Client: Which surface of the target does this nanobody cover?

Consultant: The target is a bacterial MbtH-like domain-containing protein, and the site spans its strands, a neighbouring helix and several loops. All structures and outcomes here come from computation, not measurement.

Client: The target sequence is MAWDDPDQRLLVVINDEEQYSIWPAYKPIPAGWRAEGMEGNKADCLAHIERVWTDMRPLSLRKTLDAVQ

The starting nanobody is QVQLQESGGGLVQPGGSLRLSCAASGLIEFILLMSWYRQAPGKERELVATTSSTPKPSQYADSVKGRFTISRDNAKNTVSLQMNSLKPEDTAVYYCNLYVFGPGLGQHYWGQGTQVTVSS

A model of the two together, with the target as the first chain:
């Protein structure tokens, strides 16, 4: 499985809820997700996500809480 | 498939403490986020606390800051919530949530919930 290969090239992807994931670079990105811009091996992609993902709440939940205020 | 088992809920007097625990099992590649949510009767589910796989600071709802502490044990795939100085408004069903990577896109998994009741 490409996921198990430490040298496998991966993309950081993001969805409309501002949630992050990783995806094999050779496969088409699934509907609902888009390339975030970072790619590399698993360790580098995870380190990037941990650096840039500062508000971990899903976007729809954030909007619900803001609407109550 | 990932299964979550919550424990530690119960009835406690105001000012008391409880510690919730959530253990994950199944096919788990990597858990990025571990979170606790709660839902009081007639209210929307709200985030209580969340923590990541890195040492960056955990995030808390304003209503629980200074009273609740989230912690995770990556070796055991377990997240805990230490709840101190409990108030009646903390009464709710508490749910753990995990955001798990691989194989494939990250997915959220929910526990069935554990009741916390703060009453004299």
């Amino acid at each position: 499985m490409a996921w198990d290969d430490p040298d496998q090239r991966l993309l950081v992807v993001i969805n409309d809820e501002e949630q992050y994931s990783i995806w094999p670079a050779y496969k088409p990105i699934p509907a609902g997700w888009r390339a975030e811009g970072m790619e590399g091996n698993k360790a580098d992609c995870l380190a990037h996500i941990e650096r840039v993902w500062t508000d971990m709440r899903p976007l729809s939940l954030r909007k619900t809480l803001d609407a109550v205020q | 498939q990932v299964q979550l088992q919550e424990s530690g809920g119960g009835l406690v007097q105001p000012g008391g403490s409880l510690r919730l625990s959530c253990a994950a099992s199944g096919l788990i590649e990597f858990i990025l986020l571990m979170s606790w949510y709660r839902q009081a009767p007639g209210k929307e589910r709200e985030l209580v606390a969340t923590t990541s796989s890195t040492p960056k600071p955990s995030q808390y709802a304003d209503s629980v800051k200074g009273r609740f502490t989230i912690s995770r044990d990556n070796a055991k795939n377990t997240v805990s919530l230490q709840m101190n100085s409990l108030k009646p408004e903390d009464t709710a069903v508490y749910y753990c949530n995990l955001y798990v990577f691989g194989p494939g896109l990250g997915q959220h998994y929910w526990g069935q919930g554990t009741q916390v009741t703060v009453s004299s």

I number sequentially along each chain, without an antibody scheme, and mutate only the binder. How does K56R/Y99R/G106S fare?

Consultant: K56 is in CDR2, Y99 and G106 in CDR3. Their contacts are unknown because the starting design has no reliable pose. The candidate ranks worse and is equally unsettled, so no structural explanation is available.

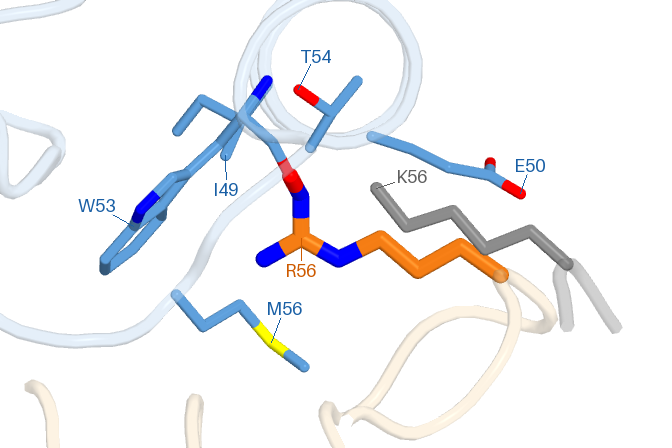
K56R near target E50, W53 and M56, with the old side chain gray, the new one orange and target residues blue. The close-ups each come from a single predicted structure, whose polar contacts are dashed; only those that persist from model to model count as bonds in the text.

Client: What about S53V/G102L/L105T?

Consultant: These alter CDR2 and CDR3, again with no known contacts. The candidate comes out behind in the prediction and finds no dependable pose. The start remains the working design.

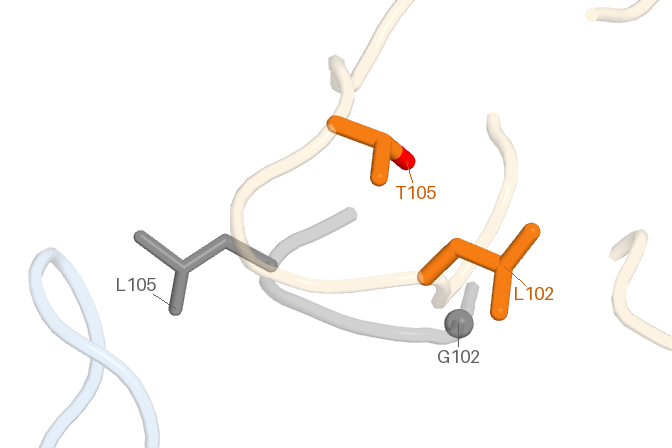
L105T and G102L, with the old binder laid onto the new pose and no target residue close enough to draw.

Client: And L32F/S52N/F101L?

Consultant: That is one mutation per CDR, still without a pose to consult. It is predicted to be advantageous and becomes the working design. An interface emerges: F32 rests against target I49, E50 and W53, N52 against target M56, and L101 against target S21. An aromatic ring plausibly suits that largely hydrophobic patch, but the three share the credit.

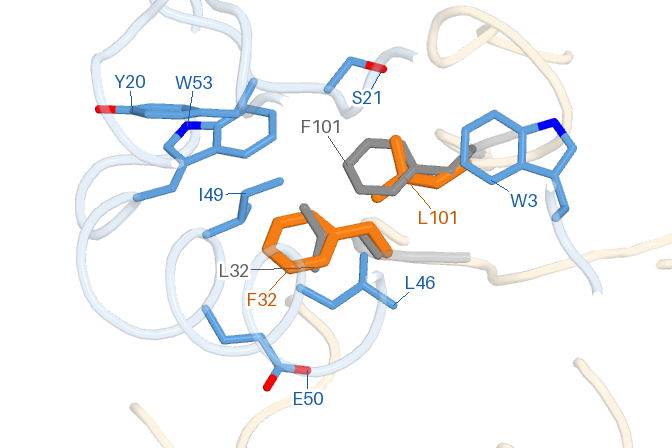
F101L and L32F among target W3, S21, I49, E50 and W53.

Client: What does F32L/N52F/L105F do?

Consultant: F32 and N52 make the contacts just described, while L105 lies against target W23, P30 and W33. The candidate ranks worse, and the pose becomes uncertain. Losing the ring at 32 or adding bulk at 52 or 105 could be responsible.

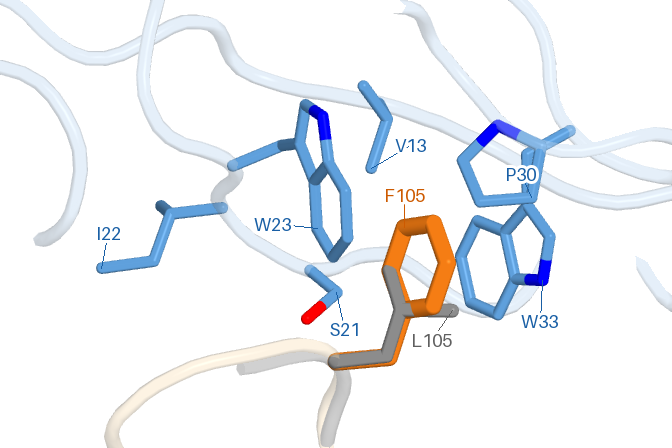
L105F beside target W23, P30 and W33.

Client: How about F30V/Q59H/Y99L?

Consultant: F30 in CDR1 touches target L46. Q59 in CDR2 hydrogen-bonds to target D55 and the M56 backbone. Y99 hydrogen-bonds to the target's Y20 backbone and leans on its W53. The set is predicted to be severely damaging, leaving no reliable pose. Leucine lacks tyrosine's hydroxyl, and histidine may not reproduce glutamine's bonds, but the effects are not separated.

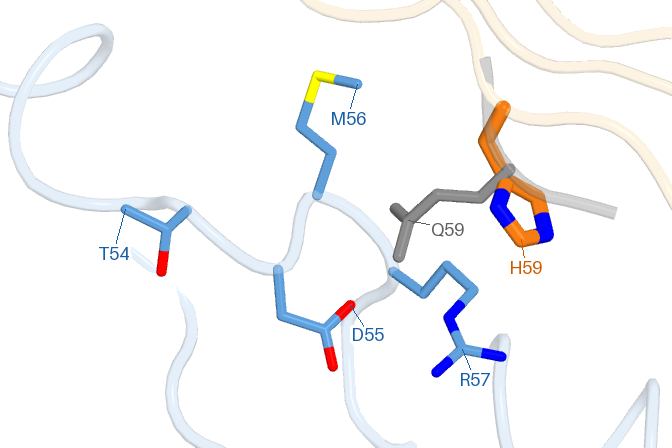
Q59H beside target D55, M56 and R57.

Client: And F32L/T51S/Q59E?

Consultant: F32 covers the patch around target I49, T51 in CDR2 grazes target M56, and Q59 bonds to target D55. This ranks worse, with no trustworthy pose. Glutamate would probably repel the aspartate, and the ring at 32 is again missing.

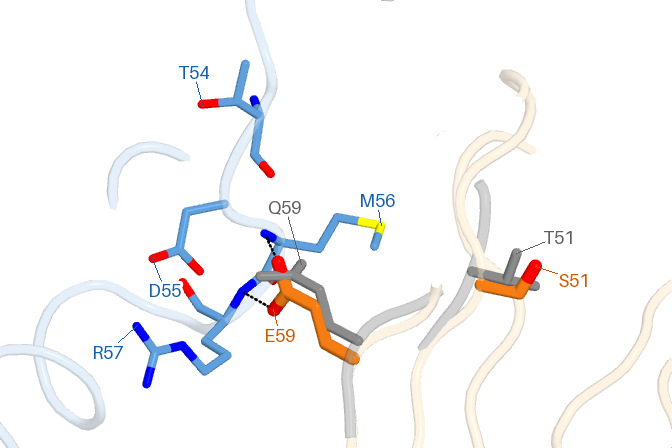
Q59E and T51S near target D55, M56 and R57.

Client: What about L33V alone?

Consultant: L33 in CDR1 sits against target W53 and M56. The mutation comes out ahead in the prediction and is carried forward. Valine keeps both contacts. Elsewhere, binder E29 gains a salt bridge to target K42, Y99 reaches target Q19, and F32 replaces L101 against target S21. The shorter side chain may let the surrounding loops seat better.

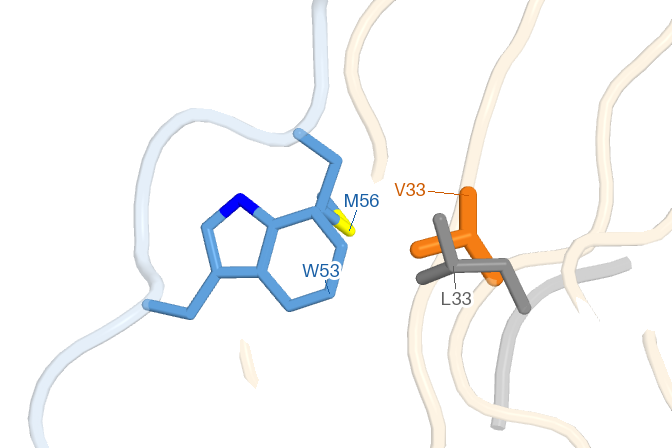
L33V against target W53 and M56.

Client: How does S53A/T54S/G106A compare?

Consultant: In CDR2, S53 hydrogen-bonds to target E50 and binder T54 rests against it. G106 bonds through its backbone to target S21. The set is predicted to be tolerated, ranking about level, so the working design stays. S54 and A106 preserve their contacts, but A53 only brushes E50, and binder P103 loses a backbone bond to target W3. Those two bonds appear dispensable here.

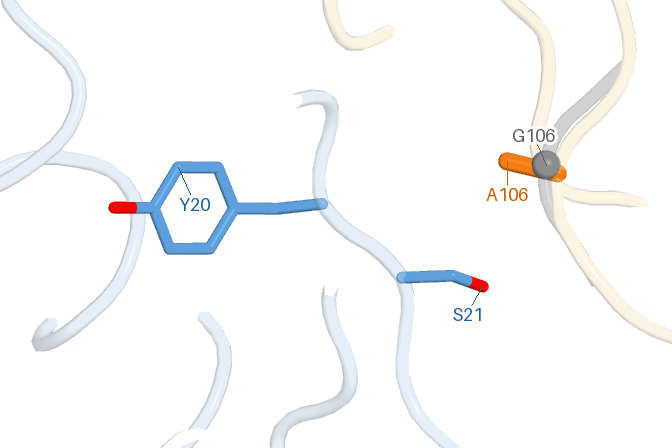
G106A beside target Y20 and S21.

Client: And E29D/L105I/G106A?

Consultant: E29 in CDR1 touches target W3 and pairs with target K42. L105 contacts the target's W23, P30 and W33, and G106 bonds to its S21. The candidate ranks far worse. I105 trades P30 for S21, while the salt bridge and the backbone bond at 106 disappear. So do bonds from binder K56 to the target's E50 backbone and from P103 to W3. These combined polar losses may explain the drop.

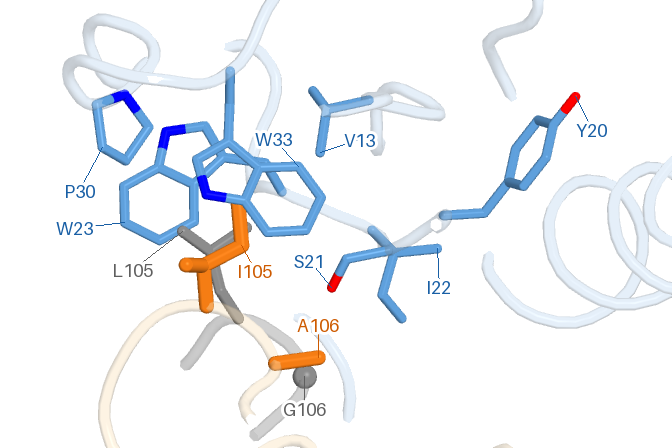
L105I and G106A near target S21, W23, P30 and W33.

Client: What happens with F30Y/P103D/L105I?

Consultant: F30 lies against target L46 and E50. P103 in CDR3 touches target M1 and bonds to target W3, and L105 sits by the target's W23 and W33. This ranks better and becomes the working design. Y30 keeps L46 and adds a hydrogen bond to E50, D103 retains only M1, and I105 again trades target P30 for S21. Tyrosine's hydroxyl may help, though its effect is not isolated.

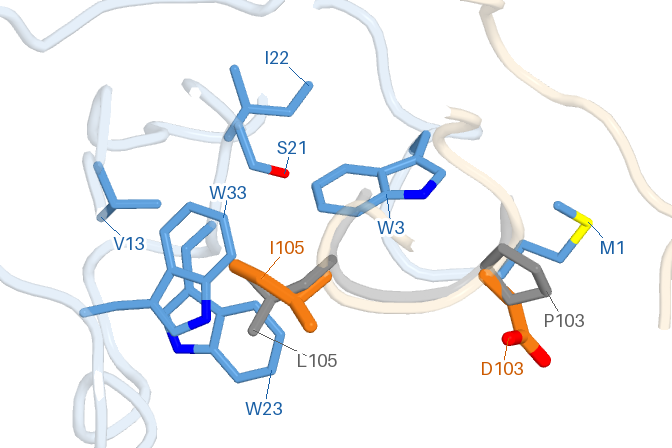
L105I and P103D near target M1, W3, S21, W23 and W33.

Client: What about P57N/S58I/H108N?

Consultant: In CDR2, P57 skims target M56 and S58 has no lasting contact. H108 in CDR3 hydrogen-bonds to target Q19. The candidate comes out far behind in the prediction. N57 reaches target T54 and I58 still finds no partner, while N108 hardly meets Q19 and the salt bridge from E29 breaks. Losing those polar links is a plausible cause.

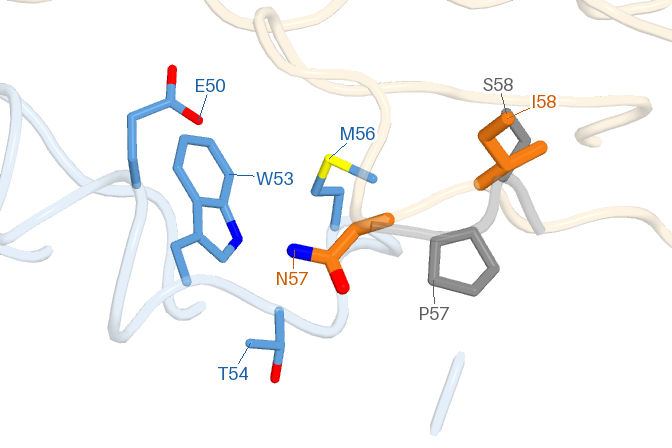
P57N and S58I near target W53, T54 and M56.

Client: And S58I/Y99H/H108N?

Consultant: S58 has no regular partner, Y99 touches target Q19, Y20 and W53, and H108 bonds to Q19. This is predicted to be strongly damaging, and no reliable pose remains. Histidine probably cannot span tyrosine's distance to the Y20 backbone, but the other two mutations also featured in the previous large drop.

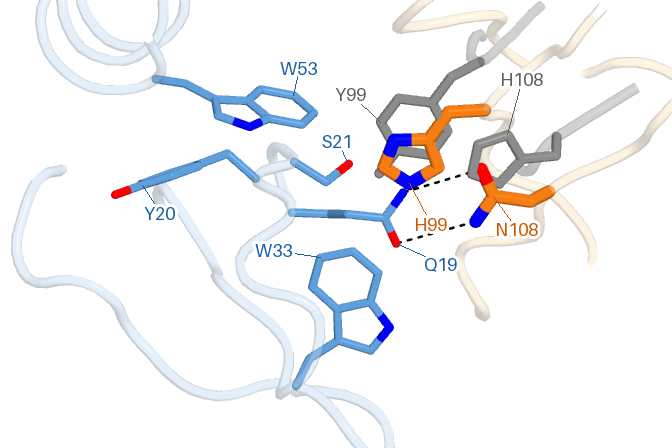
Y99H and H108N near target Q19, Y20 and W53.

Client: How does E29W/T54Q/I105T do?

Consultant: E29 pairs with target K42, binder T54 touches target E50, and I105 meets target S21, W23 and W33. It ranks worse. W29 lies against target W3 and D4 without a salt bridge, Q54 has no steady partner, and T105 keeps only the tryptophans. Lost charge pairing and a less hydrophobic residue at 105 may both contribute.

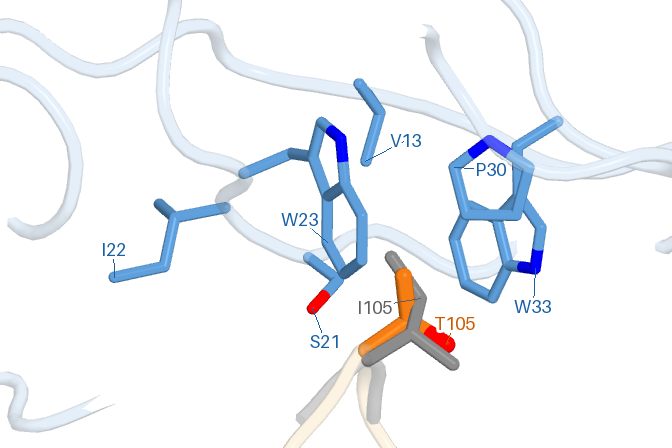
I105T beside target S21, W23 and W33.

Client: And E29I/Y30W/V33I?

Consultant: All are in CDR1, where E29 pairs with target K42, Y30 bonds to target E50, and V33 touches target W53 and M56. The candidate ranks far worse. Hydrophobic contacts persist, but both polar links vanish. Isoleucine also restores bulk at 33, where valine outranks leucine, so crowding may add to the cost.

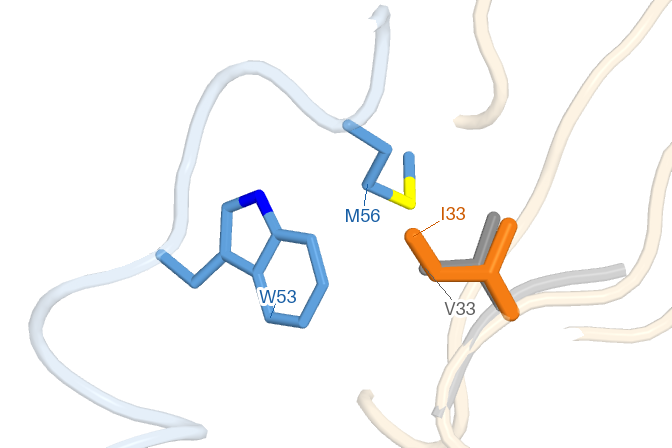
V33I against target W53 and M56.

Client: What about E29D/P57N/G106A?

Consultant: E29 holds the salt bridge, P57 grazes target M56, and G106 bonds to target S21. The set is predicted to be advantageous and joins the working design. D29 keeps the bridge, A106 keeps the backbone bond, and N57 rests against target T54 and M56. Binder T54 now hydrogen-bonds to target E50, while Y30 and K56 stop doing so. All three mutations appear in earlier losing candidates, so their value seems to depend on their neighbours.

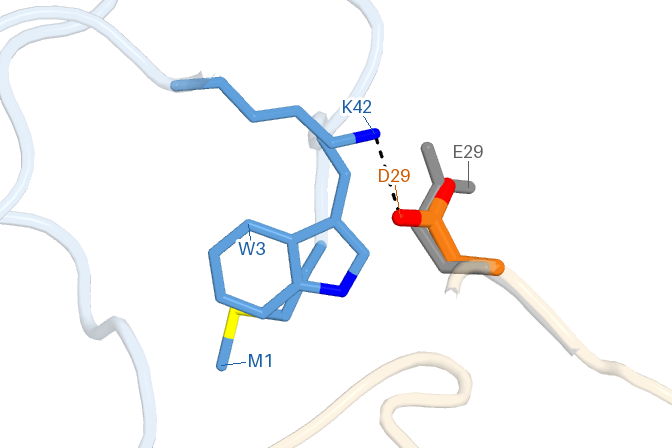
E29D near target M1, W3 and K42.

Client: And A106L alone?

Consultant: A106 bonds through its backbone to target S21. The mutation is predicted to be severely damaging, leaving no dependable pose. Glycine and alanine can both make that bond, so leucine is probably too large for this close approach.

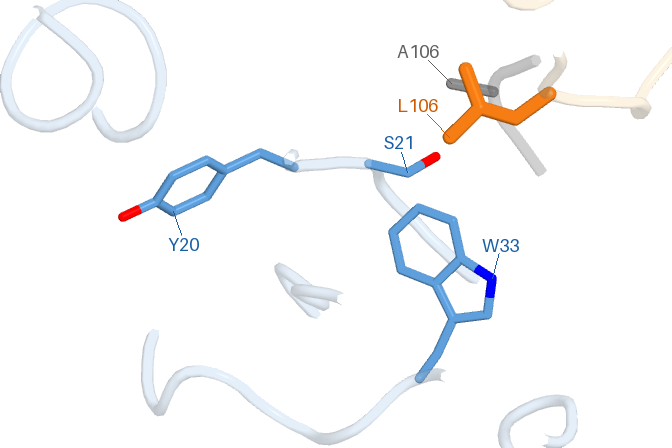
A106L laid onto the earlier design's pose, near target Y20, S21 and W33.

Client: Which design is best overall, and what does this target want?

Consultant: The best carries E29D/F30Y/L32F/L33V/S52N/P57N/F101L/P103D/L105I/G106A. It ranks far better than the start and has a confidently predicted interface.

Its sequence is QVQLQESGGGLVQPGGSLRLSCAASGLIDYIFVMSWYRQAPGKERELVATTNSTPKNSQYADSVKGRFTISRDNAKNTVSLQMNSLKPEDTAVYYCNLYVLGDGIAQHYWGQGTQVTVSS

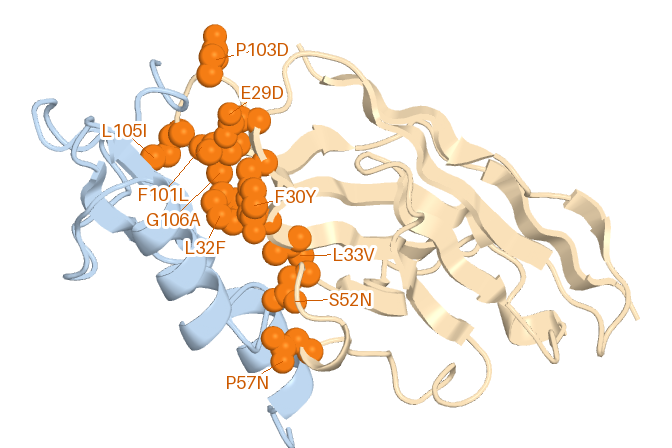
The final complex, with the target pale blue, the binder pale orange and side chains that differ from the start as orange spheres.

Consultant: In CDR1, the predictions favor an acid at 29 that reaches target K42, tyrosine or phenylalanine at 30 and phenylalanine at 32 over the target's L46 and I49, and compact valine at 33 against its W53 and M56. In CDR2, they favor asparagine at 52 and glutamine at 59, bonding to the target's W53 to M56 loop. In CDR3, they favor Y99 and H108 bonding to the strand carrying target Q19 and Y20, an aliphatic residue at 105 by target W23 and W33, and glycine or alanine at 106.

They disfavor bulk at 106 and 33, an acid facing target D55, and trading polar links for hydrophobic bulk. Only the preferences at 33 and 106 rest on single mutations; the others are inferred from combinations.